# A minibinder for a bacterial PD(D/E)XK endonuclease domain

This site posed a problem of mixed chemistry. Much of it lay in loops, where exposed backbone groups and charged side chains sat beside aromatic and aliphatic surfaces. A binder had to cover the nonpolar patches while offering partners to any polar groups it took out of water.

The target was a bacterial PD(D/E)XK endonuclease domain-containing protein, or possibly one domain of it: MKKEQFTSWHVGVAAEAIAAAQFARCGVAVSVQYGADQPEYDLVVVEGDQILKVSVKGSKDGGWGLTQSYKKGRDYHEATQAWLEAHGKKTIFCLVQFKGVELGEMPRVYLATPSEIATVLDSSRAGNGDTILHEYKEWSDKGVAAGTIDQIPSSWVFSEERLREMLDKHS

The starting design was a helical minibinder of 81 residues: MKTIEDIVEEFPEEDKKNGKRLIKMFEQFMKETGLEGIDAAQDFRSEVWLNGSEDIRELATELMDEYEELLAEEEEEEEEQ

All structures and binding effects described here came from computation, not from measurement.

The binder approached mainly through two helices. Helix 3 faced the target's Q68, K71, Y76 and the loop around I132, while helix 4 ran past the target's W139 and the loop after it. Each step began from the working design, meaning the best design up to that point, and was compared with it.

## The target's V144 loop, I132 patch and K71 helix

Step 1 made the replacement D65->T in binder helix 4. The aspartate had formed a salt bridge with the target's R125, hydrogen-bonded to the backbone of V144 and A145, and lain against W139 and the stretch from G143 to A145. The variant was predicted to be a weaker binder than the working design and was dropped. It could not be placed reliably on the target. Threonine probably could not stand in for a carboxylate that both paired with a positive charge and accepted hydrogen bonds from a loop's backbone.

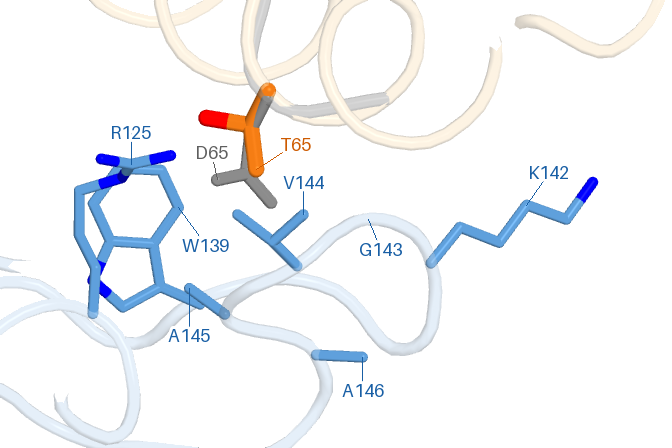
D65->T overlaid on the earlier pose near the target's R125, W139, V144 and A145, with the old side chain gray, the new one orange and target residues blue. Dashes in these pictures mark polar contacts in a single prediction; the text goes by what most predictions agree on, which may be fewer bonds.

Step 2 tried W49->Y in binder helix 3, where the tryptophan had rested against the target's G63, I132 and H134. The computed verdict was a loss, so tryptophan stayed. No dependable binding geometry emerged. Tyrosine kept an aromatic ring, but its smaller face may have covered this patch less completely.

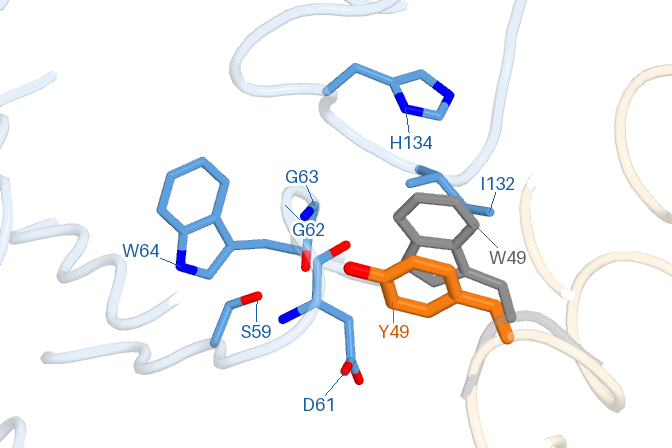
W49->Y overlaid on the earlier pose, with the target's G63, I132 and H134.

Step 3 introduced Q42->L, also in helix 3. The glutamine had hydrogen-bonded to the target's K71 and lain along K71 and Y76. The replacement was predicted to lower affinity sharply and was discarded. The position of the binder became uncertain. Leucine offered similar bulk but could not accept a hydrogen bond, which suggested that the amide mattered.

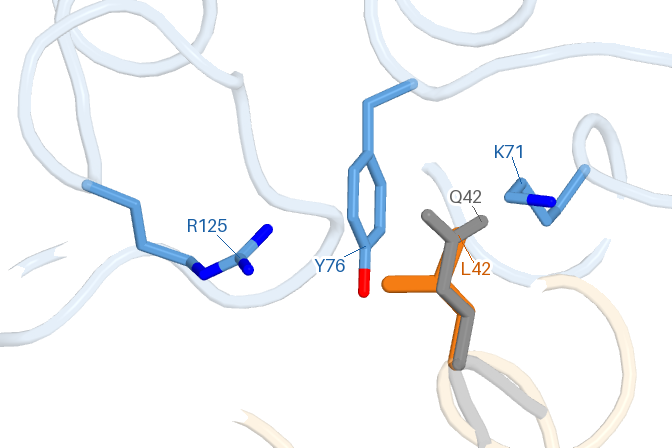
Q42->L overlaid on the earlier pose, with the target's K71, Y76 and R125.

## Around the target's D130 and Q68

Step 4 combined R45->Y, E54->D and E66->V. In the binder, R45 of helix 3 had formed a salt bridge with the target's D130, E54 in a loop had grazed the target's K99, and E66 of helix 4 had leaned on the target's K142. Modelled binding improved greatly, and all three replacements entered the working design.

Y45 now hydrogen-bonded to the target's D130 and H134 and lay against D130 and I132. V66 touched the target's K142 and G143, whereas D54 sat near the like charge of the target's D61. The binder's L50 also gained contact with the target's Q68, and its E68 and E69 with V144. Tyrosine's combination of ring and hydroxyl plausibly suited this partly polar patch, but the step could not apportion credit among the three.

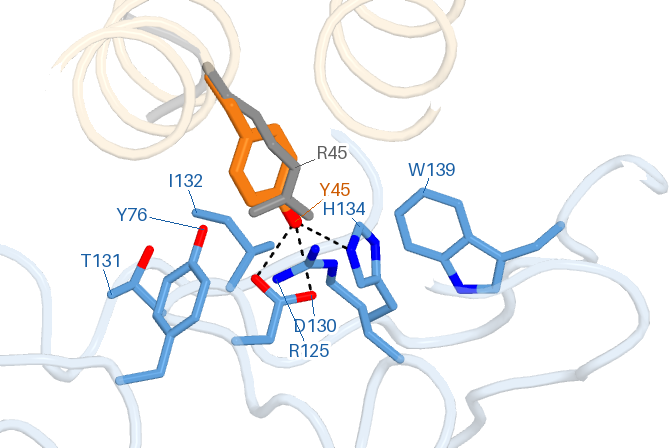
R45->Y with the target's D130, I132, H134 and W139.

Step 5 made S46->A in helix 3. The serine had touched the target's Q68 and hydrogen-bonded to T131. The variant was predicted to bind more strongly than the working design, and it was carried forward.

Alanine kept the Q68 contact without the T131 bond. Nearby, the binder's D43 gave up a salt bridge with the target's K71 and gained a hydrogen bond to Q68, while the binder's Q42 lost its packing against K71. Alanine favors helices and is cheaper to bury than serine, which may have outweighed the lost bond.

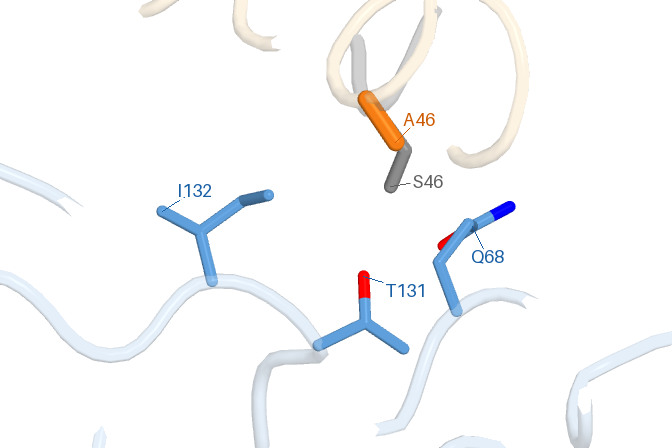
S46->A with the target's Q68, T131 and I132.

## The target's W139 strand and the surrounding surface

Step 6 brought together E10->K, L50->G and T61->V. The binder's E10, in helix 1, had paired with the target's K142. Its L50, in helix 3, had touched the target's Q68 and I132, and its T61, in helix 4, had rested on W139. The computed result was a large loss, and none was kept.

The complex had no trustworthy arrangement to inspect. Lysine would have brought a like charge toward K142, and glycine could have loosened helix 3, but neither these effects nor that of valine could be separated.

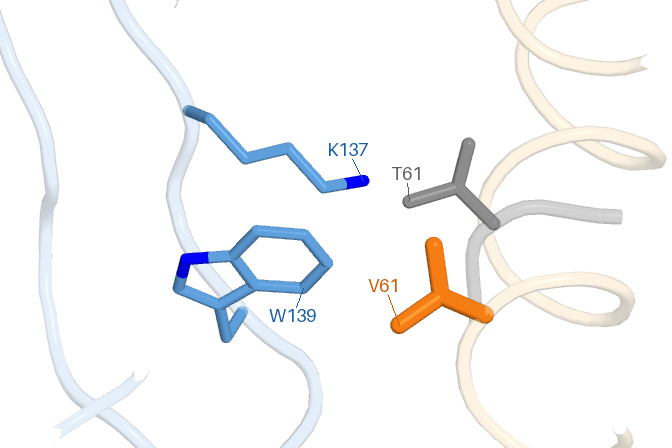
T61->V with the target's K137 and W139.

Step 7 grouped E10->K with R57->F and E62->Q, both in helix 4. The binder's E10 had formed a salt bridge with the target's K142, its R57 with D61, and its E62 with K137. E62 had also hydrogen-bonded to the target's S140. The set was predicted to reduce affinity greatly, so the working design stood.

The model did not settle on a convincing complex. Removing complementary charge at several places was a likely cause. E10->K had now appeared in two weaker variants, but never alone, so its own cost remained unknown.

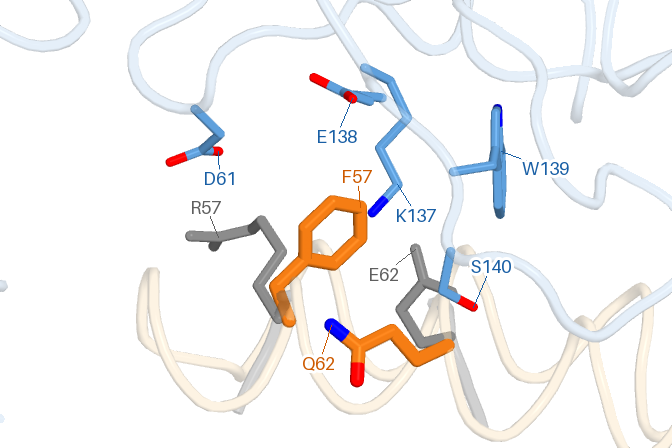
E62->Q and R57->F overlaid on the earlier pose, with the target's D61, K137 and S140.

Step 8 tested T61->A, at the binder position that had rested on the target's W139. Predicted binding improved, and alanine joined the working design.

A61 still touched W139, and the binder's Y45 now reached that ring too. The binder's W49 exchanged contact with the target's G63 for a hydrogen bond to D61, and its L50 reached the target's G65. The binder's D54 no longer sat close to the target's D61, although R57 also lost its salt bridge to that residue. A smaller, helix-favoring side chain may have let both helices settle more comfortably.

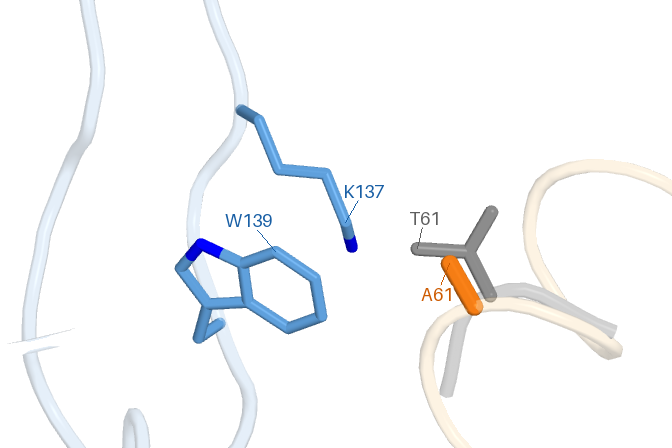
T61->A with the target's K137 and W139.

Step 9 combined A46->L, L50->E and A61->G in the binder. A46 had touched the target's Q68, L50 had covered G65, Q68 and I132, and A61 had met W139. The variant was predicted to be a far weaker binder and was set aside.

Its placement on the target was unreliable. Leucine may have crowded position 46, glutamate added charge at position 50, and glycine removed the methyl group facing W139 while making the helix more flexible. This step alone could not distinguish these explanations.

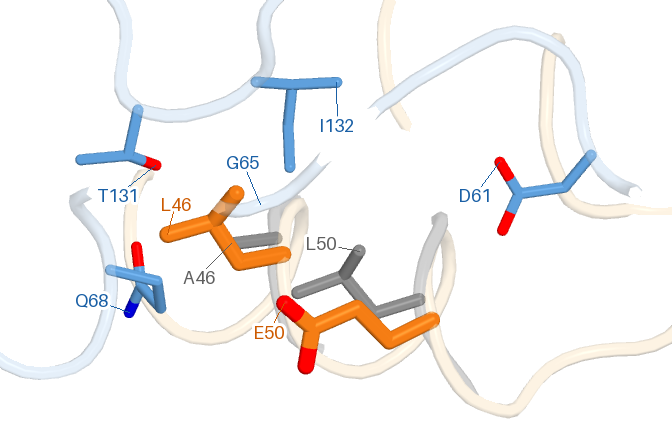
A46->L and L50->E overlaid on the earlier pose, with the target's G65, Q68 and I132.

## Helix 4 opposite the target's R125 and K137

Step 10 shortened an acidic side chain with E68->D. The binder's glutamate had formed a salt bridge with the target's R125 and touched V144. The computed verdict was a heavy loss, and glutamate was retained.

Aspartate made the same contacts, so these did not explain the result. Its shorter reach or lower helix propensity might have contributed.

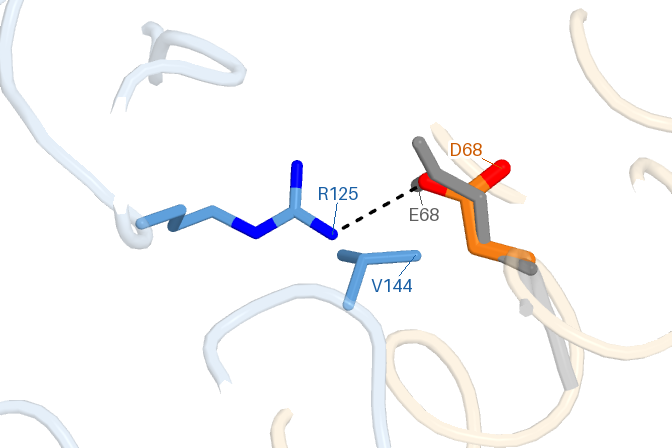
E68->D with the target's R125 and V144.

Step 11 made E58->T, where the binder's glutamate had paired with the target's K137. The replacement was predicted to weaken affinity substantially and was not adopted.

Threonine only brushed K137. Across the binder, Y45 lost the target's W139, W49 its bond to D61, and L50 its contact with G65, all of which had appeared in step 8. Other contacts formed, including a restored salt bridge from the binder's D43 to the target's K71, but apparently did not compensate. The long acidic side chain may have helped hold the whole binder in register.

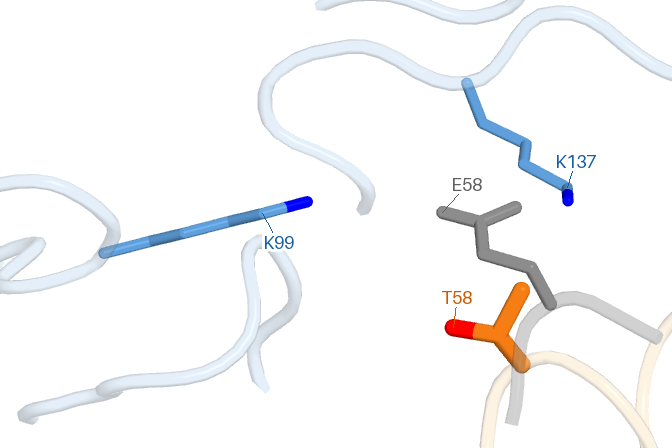
E58->T with the target's K99 and K137.

## Helix 3 between the target's Y76 and I132

Step 12 removed a hydroxyl with Y45->F. The binder's tyrosine had hydrogen-bonded to the target's D130 and H134 and lain against D130, I132 and W139. Modelled binding deteriorated sharply, so tyrosine remained.

Phenylalanine kept no persistent contact with the target. The binder's Q42 switched its hydrogen bond from the target's K71 to Y76, and its W49 lost the bond to D61. Because only the hydroxyl had been removed, this was good evidence that its hydrogen bonds helped seat the ring.

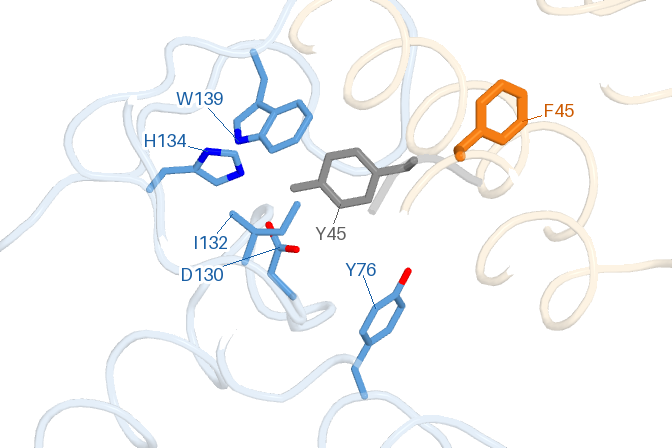
Y45->F with the target's D130, I132, H134 and W139.

Step 13 combined Y45->R, W49->Y and E62->D in the binder. Y45 had bonded to the target's D130 and H134 beside I132 and W139. W49 had bonded to the target's D61 and covered I132 and H134, and E62 had bonded to S140, including its backbone. The variant was predicted to bind far more weakly and was discarded.

R45 paired with the target's D130 and hydrogen-bonded to Y76 and H134, but approached the like charge of R125. Y49 bonded to the backbone of the target's G63 and W64 and touched G63 and I132, while the binder's D62 paired with K137. These polar contacts may not have made up for reduced aromatic coverage. That reading agreed with step 2, although no single replacement could be blamed here.

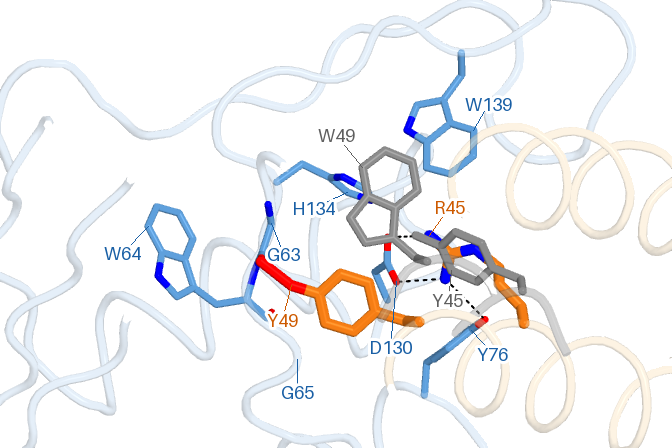
W49->Y and Y45->R with the target's G63, W64, Y76, D130 and H134.

Step 14 tried Q42->P. The binder's glutamine had hydrogen-bonded to the target's K71 and rested against K71 and Y76. The computed outcome was a large loss, and glutamine stayed.

Proline touched both residues but made no hydrogen bond. The binder's E68 gained a bond to the target's Y76, while its W49 lost the bond to D61 and its L50 lost contact with Q68. Proline may have distorted the helix, but the feature it shared with leucine in step 3 was the missing amide side chain.

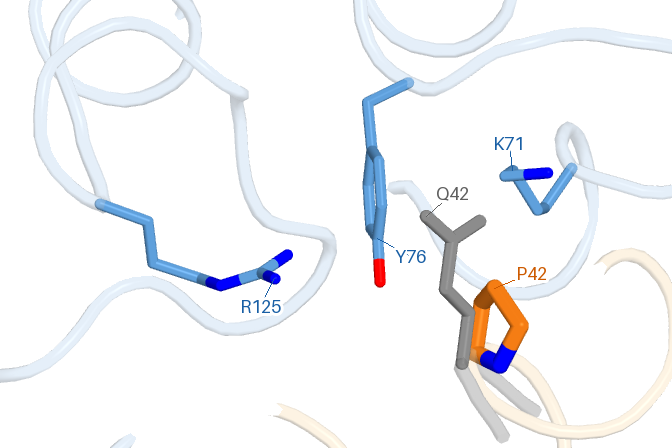
Q42->P with the target's K71, Y76 and R125.

Step 15 tested L50->E alone. The binder's leucine had covered the target's G65, Q68 and I132. Predicted affinity was essentially preserved, and the working design kept leucine.

Glutamate gave up those contacts and only skimmed the target's D61, so leucine's packing appeared dispensable. In hindsight, the loss in step 9 more likely came from A46->L, A61->G or the combination.

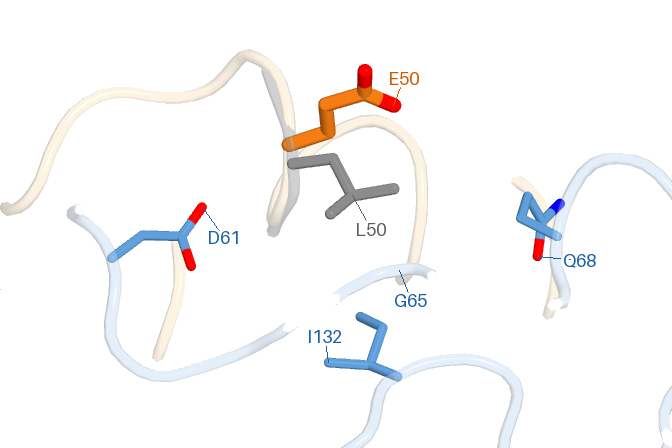
L50->E with the target's D61, G65, Q68 and I132.

## The interface as a whole

The best design was the one reached in step 8, carrying R45->Y, S46->A, E54->D, T61->A and E66->V. It was predicted to bind far better than the starting design, and its interface was modelled with confidence.

Its sequence was: MKTIEDIVEEFPEEDKKNGKRLIKMFEQFMKETGLEGIDAAQDFYAEVWLNGSDDIRELAAELMDVYEELLAEEEEEEEEQ

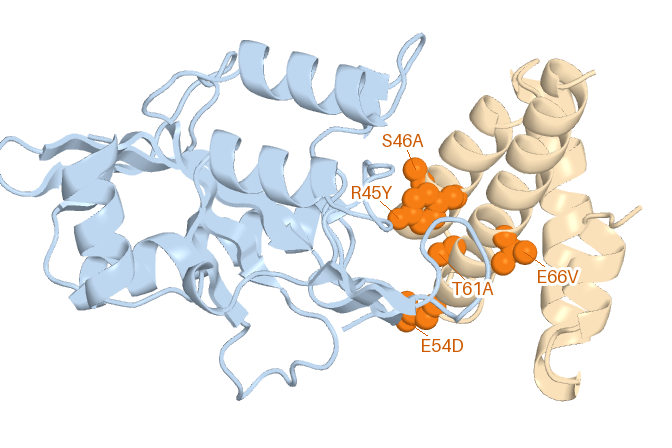
The final complex, with the target pale blue, the binder pale orange and side chains that differ from the start shown as orange spheres.

On binder helix 3, the predictions favored side chains that combined packing with hydrogen bonding: glutamine at 42 for the target's K71 and Y76, tyrosine at 45 for D130, H134 and I132, and tryptophan at 49 over I132 and H134. On helix 4, they favored aspartate at 65 for the target's R125 and the V144 loop backbone, and full-length glutamates at 58 and 68 for K137 and R125. Small alanines were preferred at binder positions 46 and 61, facing the target's Q68 and W139.

Binder position 50 tolerated glutamate, while positions 10, 54, 57, 62 and 66 were never tested alone. The changes to avoid, by these predictions, were removing the polar groups at 42 and 45, shrinking the ring at 49, neutralizing the acids at 58 and 65, and shortening the acid at 68.